# Editing a minibinder against a Streptomyces carrier domain-containing protein

The target is a carrier domain-containing protein from Streptomyces.

Target sequence: MNTESVVNGNELEIAAMLEAAISADLELPDGQRVDWHMTFVELGLDSAAVVAVSGVAGERLGLEVPPEWLFDHPTIHDLARFLARKTSPEDDRV

Starting binder: SERRERLLRVAIVFEIIKEAFKNGEIDPEELIEAFDDVFDEEGEEDFPALLALLDYAVKGLARGGDPEFAEYLYEFRDRKRRAFERFAERRRRQ

Backbone model:
Amino acid sequence: MNTESVVNGNELEIAAMLEAAISADLELPDGQRVDWHMTFVELGLDSAAVVAVSGVAGERLGLEVPPEWLFDHPTIHDLARFLARKTSPEDDRV
Amino acid sequence: SERRERLLRVAIVFEIIKEAFKNGEIDPEELIEAFDDVFDEEGEEDFPALLALLDYAVKGLARGGDPEFAEYLYEFRDRKRRAFERFAERRRRQ
């Protein structure tokens, strides 16, 4: 397989989506950025926010995103990288 | 979905329990018992999600608190995780 990494582009789109979902849940002012390397706990997410964000992510990506993945991959950066692997572009090359 | 709605209700219950503790309405032992009761009422298929929600709740409580209290909470979380791992192992052997 001569696949080059296309994860960075997809990964960045997923990270941006996660930032938007978290910003909406935290009701952050327009234009305020969310640090992609802070843990969700440090960002102030509570248990309900974790469920909500996982639901938004699942809807946007078209796959089930269990809330426990936000525990295992506790930053936007880590979670986006993981989700990019789950949405691997192998189907996209068809 | 029904699963997402159910998990949201659980997350809200965890937040209610957390607020009751922060307001002094329950003590640390009552806090642990209340969390534990949530696990008793849910199906084992949801335990990974419940563990993730619990982890967010206990980390939130421990973040600015007494290290001894934080350790108490983490020991409870770890007991639940080990109980789930034993259950999952038995299921694979069936």
């Amino acid at each position: 397989m001569n696949t080059e990494s296309v994860v960075n582009g997809n990964e960045l789109e997923i990270a941006a989506m996660l930032e938007a979902a978290i910003s909406a849940d935290l009701e952050l002012p327009d234009g305020q950025r969310v640090d992609w390397h802070m843990t969700f706990v440090e960002l102030g997410l509570d248990s309900a926010a974790v469920v909500a964000v996982s639901g938004v992510a699942g809807e946007r990506l078209g796959l089930e995103v269990p809330p426990e993945w936000l525990f295992d991959h506790p930053t936007i950066h880590d979670l986006a990288r993981f989700l990019a692997r789950k949405t691997s572009p192998e189907d996209d090359r068809v | 979905s029904e699963r997402r709605e159910r998990l949201l209700r659980v997350a809200i219950v965890f937040e209610i329990i957390k607020e009751a503790f922060k307001n002094g309405e329950i003590d640390p032992e009552e806090l642990i018992e209340a969390f534990d009761d949530v696990f008793d009422e849910e199906g084992e298929e949801d335990f990974p999600a419940l563990l993730a929600l619990l982890d967010y709740a206990v980390k939130g409580l421990a973040r600015g608190g007494d290290p001894e209290f934080a350790e108490y909470l983490y020991e409870f979380r770890d007991r639940k995780r080990r109980a789930f791992e034993r259950f999952a192992e038995r299921r694979r052997r069936q």

Every structure and outcome here is a computed prediction, untested by experiment.

## Trial 1: R3L, L7T and E15A

What happens when the binder's first helix takes R3L, L7T and E15A together?

Prediction: Binding is weaker. Neither the start nor the variant is placed reliably on the target, so contacts cannot explain the difference. The start remains the working design.

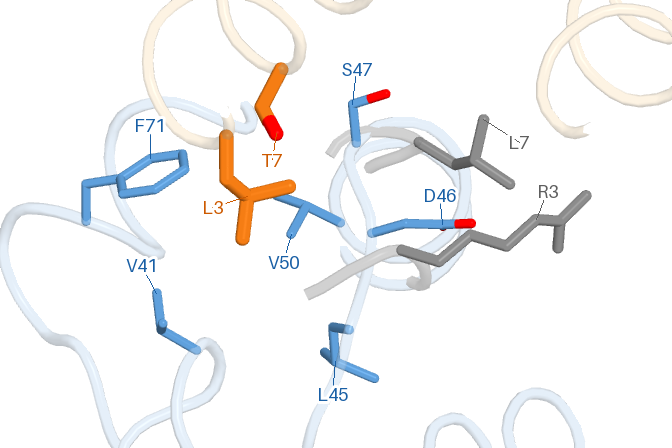
Binder edits L7T and R3L in an overlay with target V41, D46, S47 and F71, with old side chains gray, new ones orange and target residues blue. Here and below, any dashes link polar atoms that lie close in one sampled model; the discussion ignores those that don't recur across predictions.

## Trial 2: L7W, A11Q and L53S

How does the binder fare with L7W and A11Q in helix 1 and L53S in helix 3?

Prediction: The trio weakens predicted binding. Two side chains grow and a hydrophobic one turns polar, but with no dependable pose, the cause is unclear.

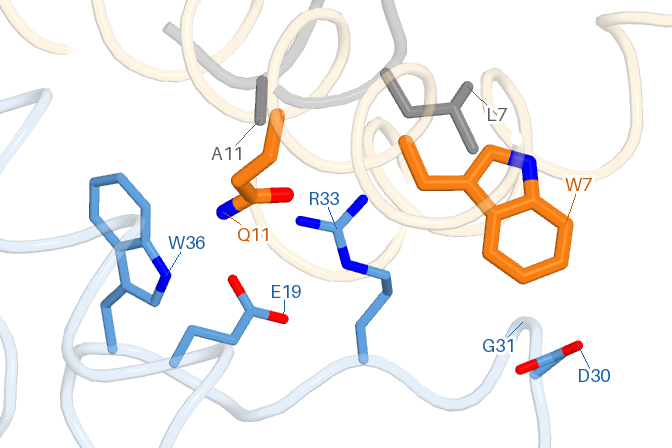
L7W and A11Q in an overlay with target E19, D30, R33 and W36.

## Trial 3: A49V

Does A49V, a small branched side chain in binder helix 3, make a difference?

Prediction: Binding is essentially unchanged. The placement is still uncertain, and the working design keeps alanine.

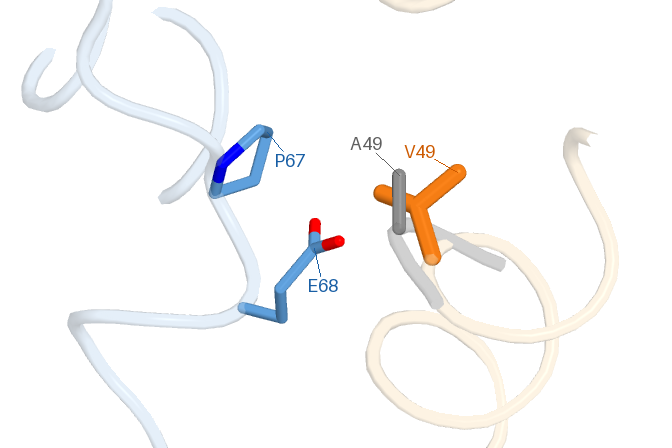
A49V with target P67 and E68.

## Trial 4: E15F

What comes of E15F, an aromatic ring replacing an acid in binder helix 1?

Prediction: Modelled binding weakens. There is no trustworthy pose to show why.

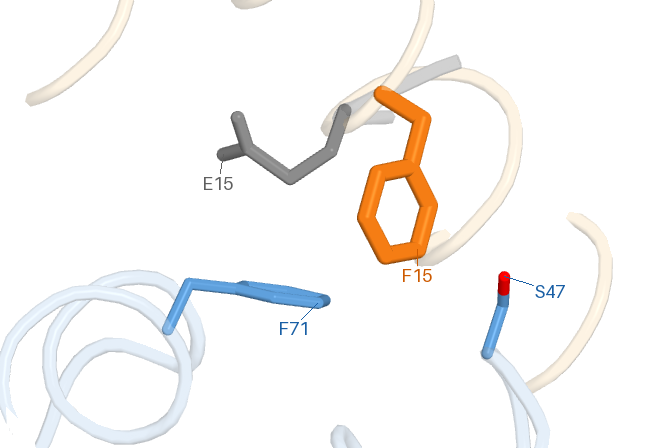
E15F in an overlay with target S47 and F71.

## Trial 5: R3D, E15H and A49Q

And if the binder combines R3D, E15H and A49Q?

Prediction: Binding is weaker, with the pose again unresolved. Every variant replacing binder E15 has now fared worse, though only E15F tests that position alone.

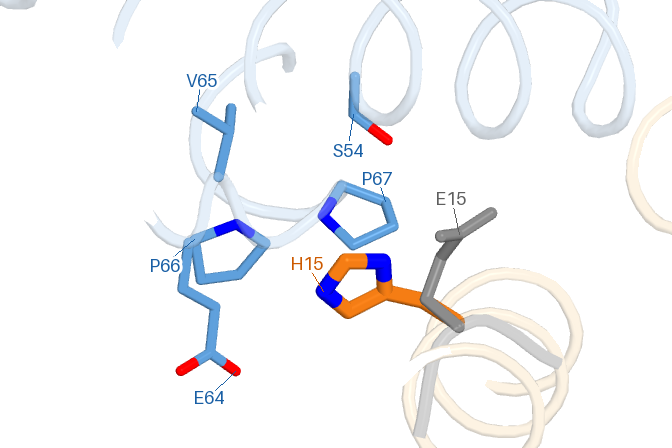
E15H in an overlay with target S54, E64, V65 and P67.

## Trial 6: F14S

What does F14S do in binder helix 1?

Prediction: It gives weaker predicted binding. Losing a large hydrophobic ring might loosen the binder's own fold, but no reliable contacts are available to explain the result.

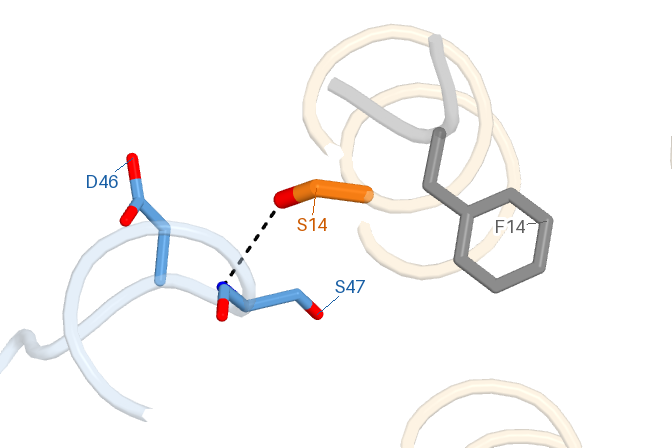
F14S with target D46 and S47.

## Trial 7: A49I

How does A49I play out in binder helix 3?

Prediction: Binding is stronger. A credible pose emerges, with binder I49 resting against target P67, E68 and F71. Isoleucine may reach these rings and the glutamate's carbon stem better than alanine or valine can in this background. A49I enters the working design.

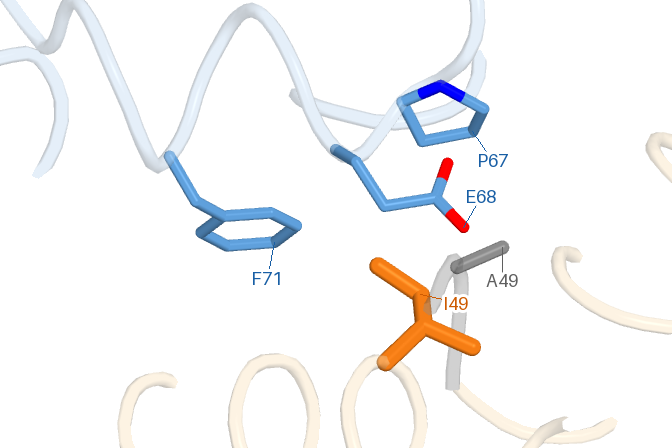
A49I with target P67, E68 and F71.

## Trial 8: R4L

What follows from R4L near the start of binder helix 1?

Prediction: Computed binding is much weaker. Binder R4 forms a salt bridge with target E64, hydrogen bonds to S54 and the V65 backbone, and lies against G55. Leucine has neither the charge nor the side-chain hydrogen-bond donors, which plausibly explains why the pose becomes uncertain.

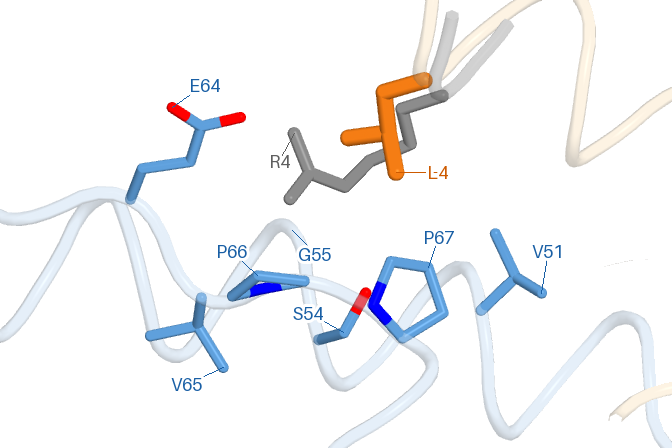
R4L with target S54, G55, E64 and V65.

## Trial 9: I12K

What is the effect of I12K in binder helix 1?

Prediction: Binding becomes far weaker. Binder I12 only grazes target A48, yet with lysine the binder has no reliable placement. So slight a contact explains little; the charge may instead disturb the binder's own packing.

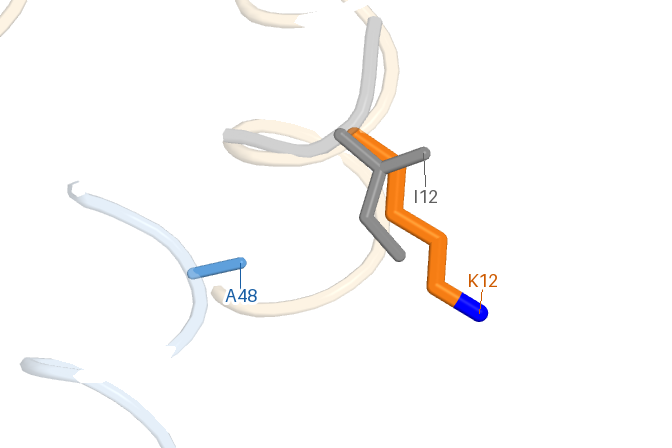
I12K in an overlay with target A48.

## Trial 10: I49V, A52K and Y56H

What happens when binder helix 3 takes I49V, A52K and Y56H?

Prediction: Together they make predicted binding much stronger. Binder V49 keeps only the contact with target E68. Where binder A52 touched just F71, K52 lies along target E68, F71 and D72 and forms a salt bridge with D72. Lysine suits such a spot, offering a carbon stem for the ring and a positive tip for the acid.

Binder H56 retains tyrosine's contacts with target V41, D46, S47 and F71, trades V50 for F40, and hydrogen bonds to the L45 backbone. Elsewhere, binder E15 gains a hydrogen bond to the target's S47 backbone, binder R63 meets target V41 and E42, and binder L53 leaves target S47. No edit can be credited alone, and all three are carried forward.

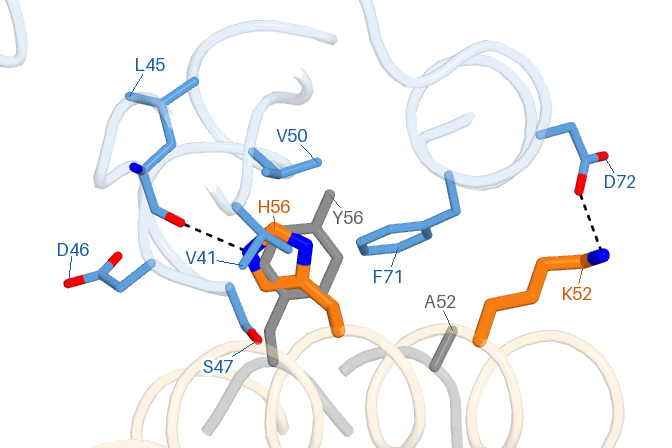
Y56H and A52K with target V41, L45, D46, S47, F71 and D72.

## Trial 11: R4Y

How does the binder respond to R4Y?

Prediction: Weaker binding results. Binder Y4 lies against target V51 and G55, but arginine's links to target S54, E64 and V65 vanish. As with leucine, an uncharged side chain seems a poor substitute at this polar site.

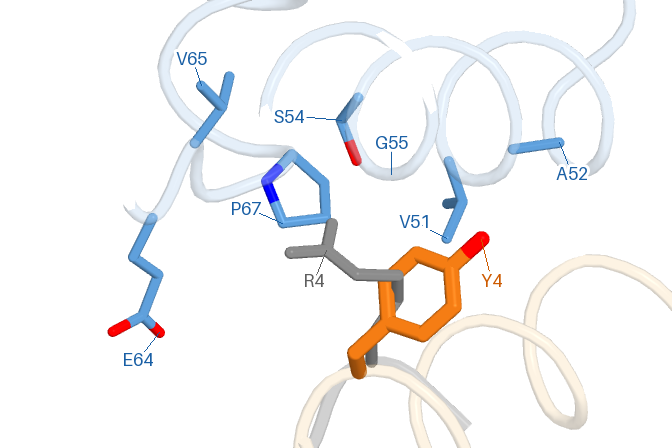
R4Y with target V51, S54, G55, E64 and V65.

## Trial 12: L53I

Does swapping isomers with L53I matter in binder helix 3?

Prediction: Modelled binding is stronger. Both side chains rest on target F71, so the contacts do not explain the gain, though isoleucine's branching may fit the ring better. The working design adopts I53.

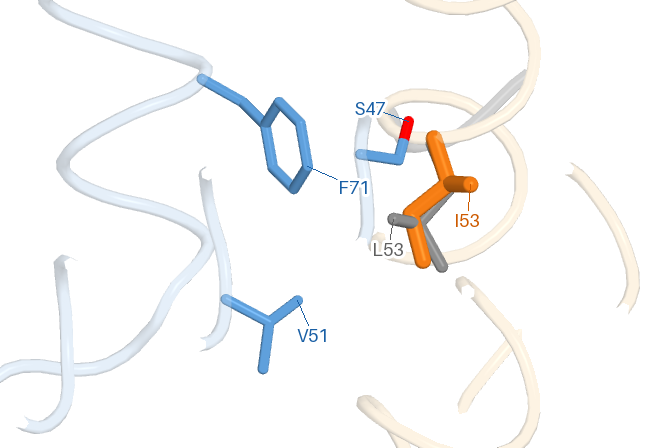
L53I with target S47, V51 and F71.

## Trial 13: L7F

What does L7F bring to binder helix 1?

Prediction: Binding is far weaker. Leucine and phenylalanine both contact target P67, leaving the drop unexplained by any change of partner. The larger, stiffer ring may fit the space poorly.

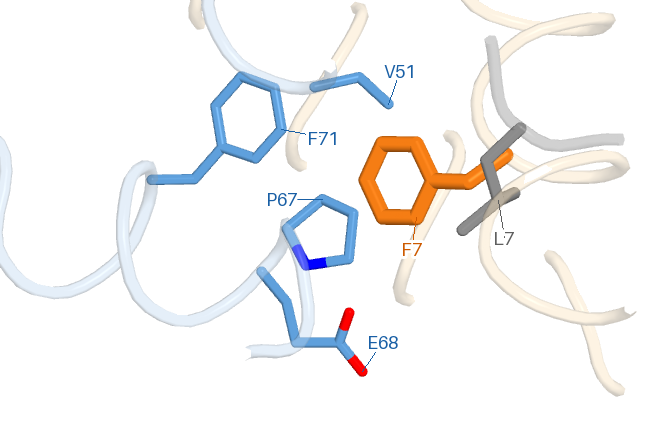
L7F with target V51, P67, E68 and F71.

## Trial 14: E45P and H56Y

Where do E45P and H56Y, both in binder helix 3, lead?

Prediction: The pair makes computed binding much weaker. The pose turns unreliable, including the site where binder H56 bonded to the target's L45 backbone. Binder E45 has no lasting target contact, but proline can disrupt a helix. Since Y56 allowed a credible pose earlier, tyrosine cannot simply take the blame.

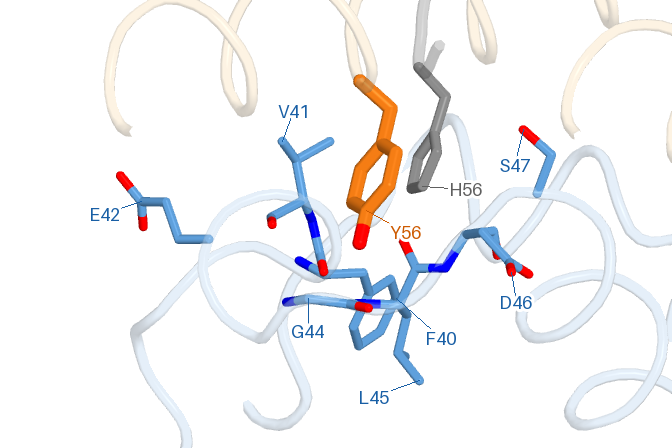
H56Y in an overlay with target F40, V41, L45, D46 and S47.

## Trial 15: R3N, A11K and K18Y

What if binder helix 1 takes R3N, A11K and K18Y?

Prediction: Binding is much weaker, and no dependable pose remains. In the working design, R3 forms a salt bridge with target E68, A11 sits against target S47 and A48, and K18 brushes target D46. Losing the bridge or crowding the alanine's site could each contribute.

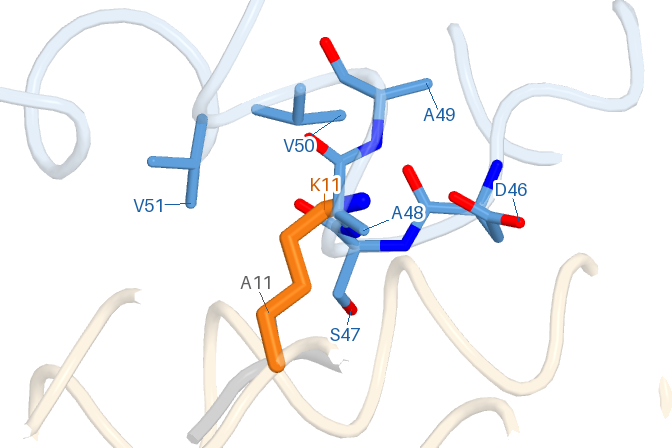
A11K in an overlay with target D46, S47, A48 and V51.

## Trial 16: I12V and R63K

How do I12V in binder helix 1 and R63K in helix 3 fare?

Prediction: Binding stays about level. Binder V12 skims target A48 as isoleucine did. Binder K63 exchanges arginine's contact with target E42 for a hydrogen bond to the V41 backbone. Each edit preserves its side chain's character, which may explain the tolerance. Neither is kept.

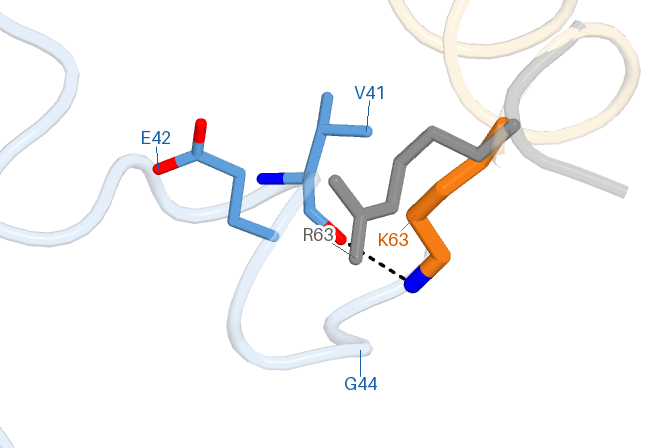
R63K with target V41, E42 and G44.

## Trial 17: R6F and K59Q

What results from R6F in binder helix 1 with K59Q in helix 3?

Prediction: Far weaker binding is expected. Binder position 6 has no persistent target contact either way, and Q59 touches target V41 as lysine did. However, binder R4 loses its salt bridge with target E64. That indirect loss may matter, as may removing positive charges opposite an acidic target.

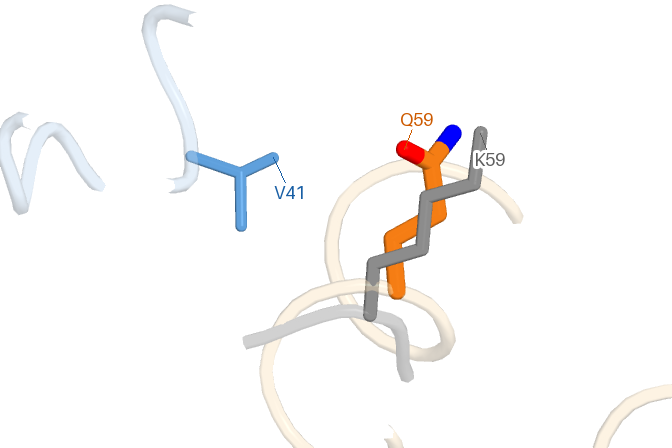
K59Q with target V41.

## Trial 18: L50I and A57V

What do L50I and A57V do in binder helix 3?

Prediction: Binding comes out stronger. Binder position 50 stays without a regular target contact, and position 57 still only grazes target S47. Meanwhile, binder E15 gains a further hydrogen bond to target S47. The edits may adjust how the binder's helices sit together, and both join the working design.

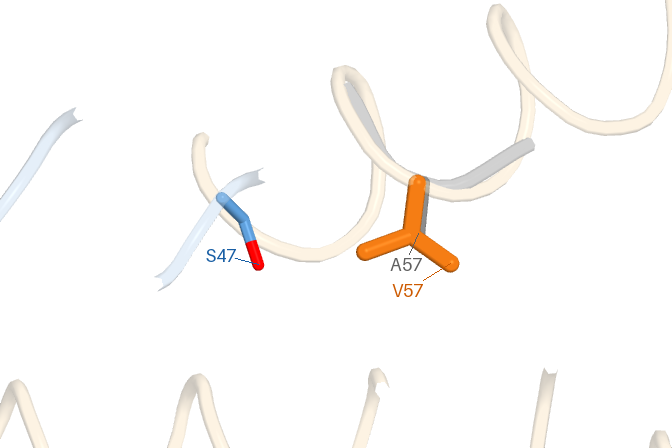
A57V with target S47.

## Trial 19: R4L, A11T and K18H

How does the binder fare with R4L, A11T and K18H in helix 1?

Prediction: Modelled binding is weaker. Binder L4 touches target V51 and P67 but gives up arginine's polar links. Binder T11 adds target V51 to alanine's S47 and A48, while binder H18 and H56 both lose touch with target D46. The outcome fits the earlier R4 replacements, although the edits are not separated here. None is kept.

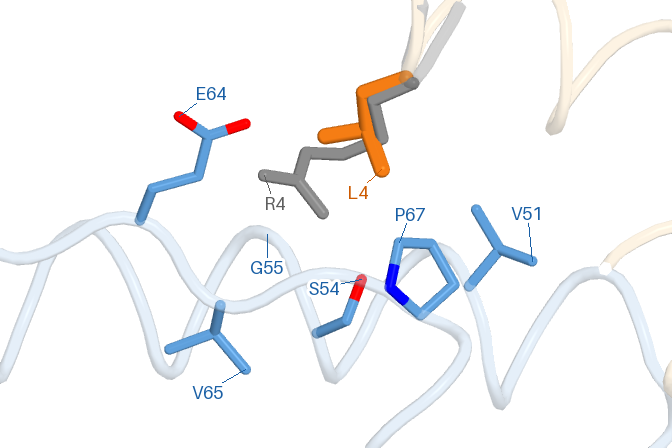
R4L with target V51, S54, E64, V65 and P67.

## The resulting design

The best design is that of trial 18, carrying A49V, L50I, A52K, L53I, Y56H and A57V. Its predicted binding is far stronger than the start's, and its interface is modelled with confidence.

Final sequence: SERRERLLRVAIVFEIIKEAFKNGEIDPEELIEAFDDVFDEEGEEDFPVILKILDHVVKGLARGGDPEFAEYLYEFRDRKRRAFERFAERRRRQ

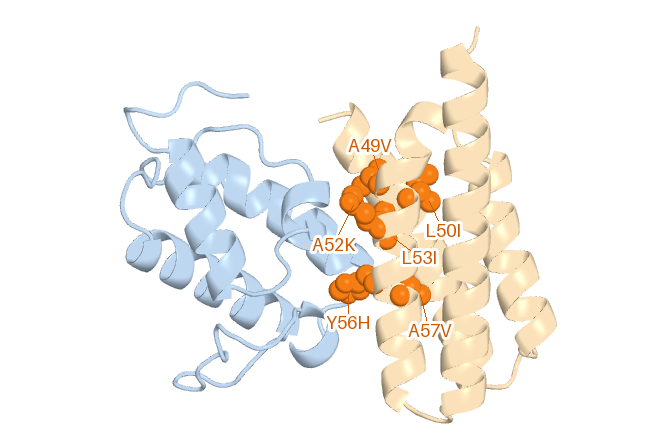
The whole final complex, with the target pale blue, the binder pale orange and side chains that differ from the start as orange spheres.

## What this target wants

The predictions favor a binder that presents helices 1 and 3, with hydrophobic packing flanked by positive charges. In helix 1, the clearest preference is for R4, which engages target S54, E64 and the V65 backbone. Binder R3 pairs with target E68, L7 covers P67, and L8 and the small A11 fit around target S47, A48 and V51. Binder E15 hydrogen bonds to target S47, despite the like charge of nearby D46.

In helix 3, the predictions favor branched hydrophobic side chains at binder positions 49 and 53, facing target E68 and F71 respectively, with the long, positive K52 reaching D72. Binder H56 supplies a ring that both packs and bonds to the target's L45 backbone, while K59 and R63 cover target V41 and E42. Support for V49, K52 and H56 is joint, as it is for I50 and V57 away from the main contacts.

The predictions argue against leucine or tyrosine at binder position 4, phenylalanine at 7 or 15, lysine at 12 and serine at 14. Bulk at 11, proline at 45 and loss of the positive charges at 3, 6 or 59 also look risky, though each is tested only alongside other edits.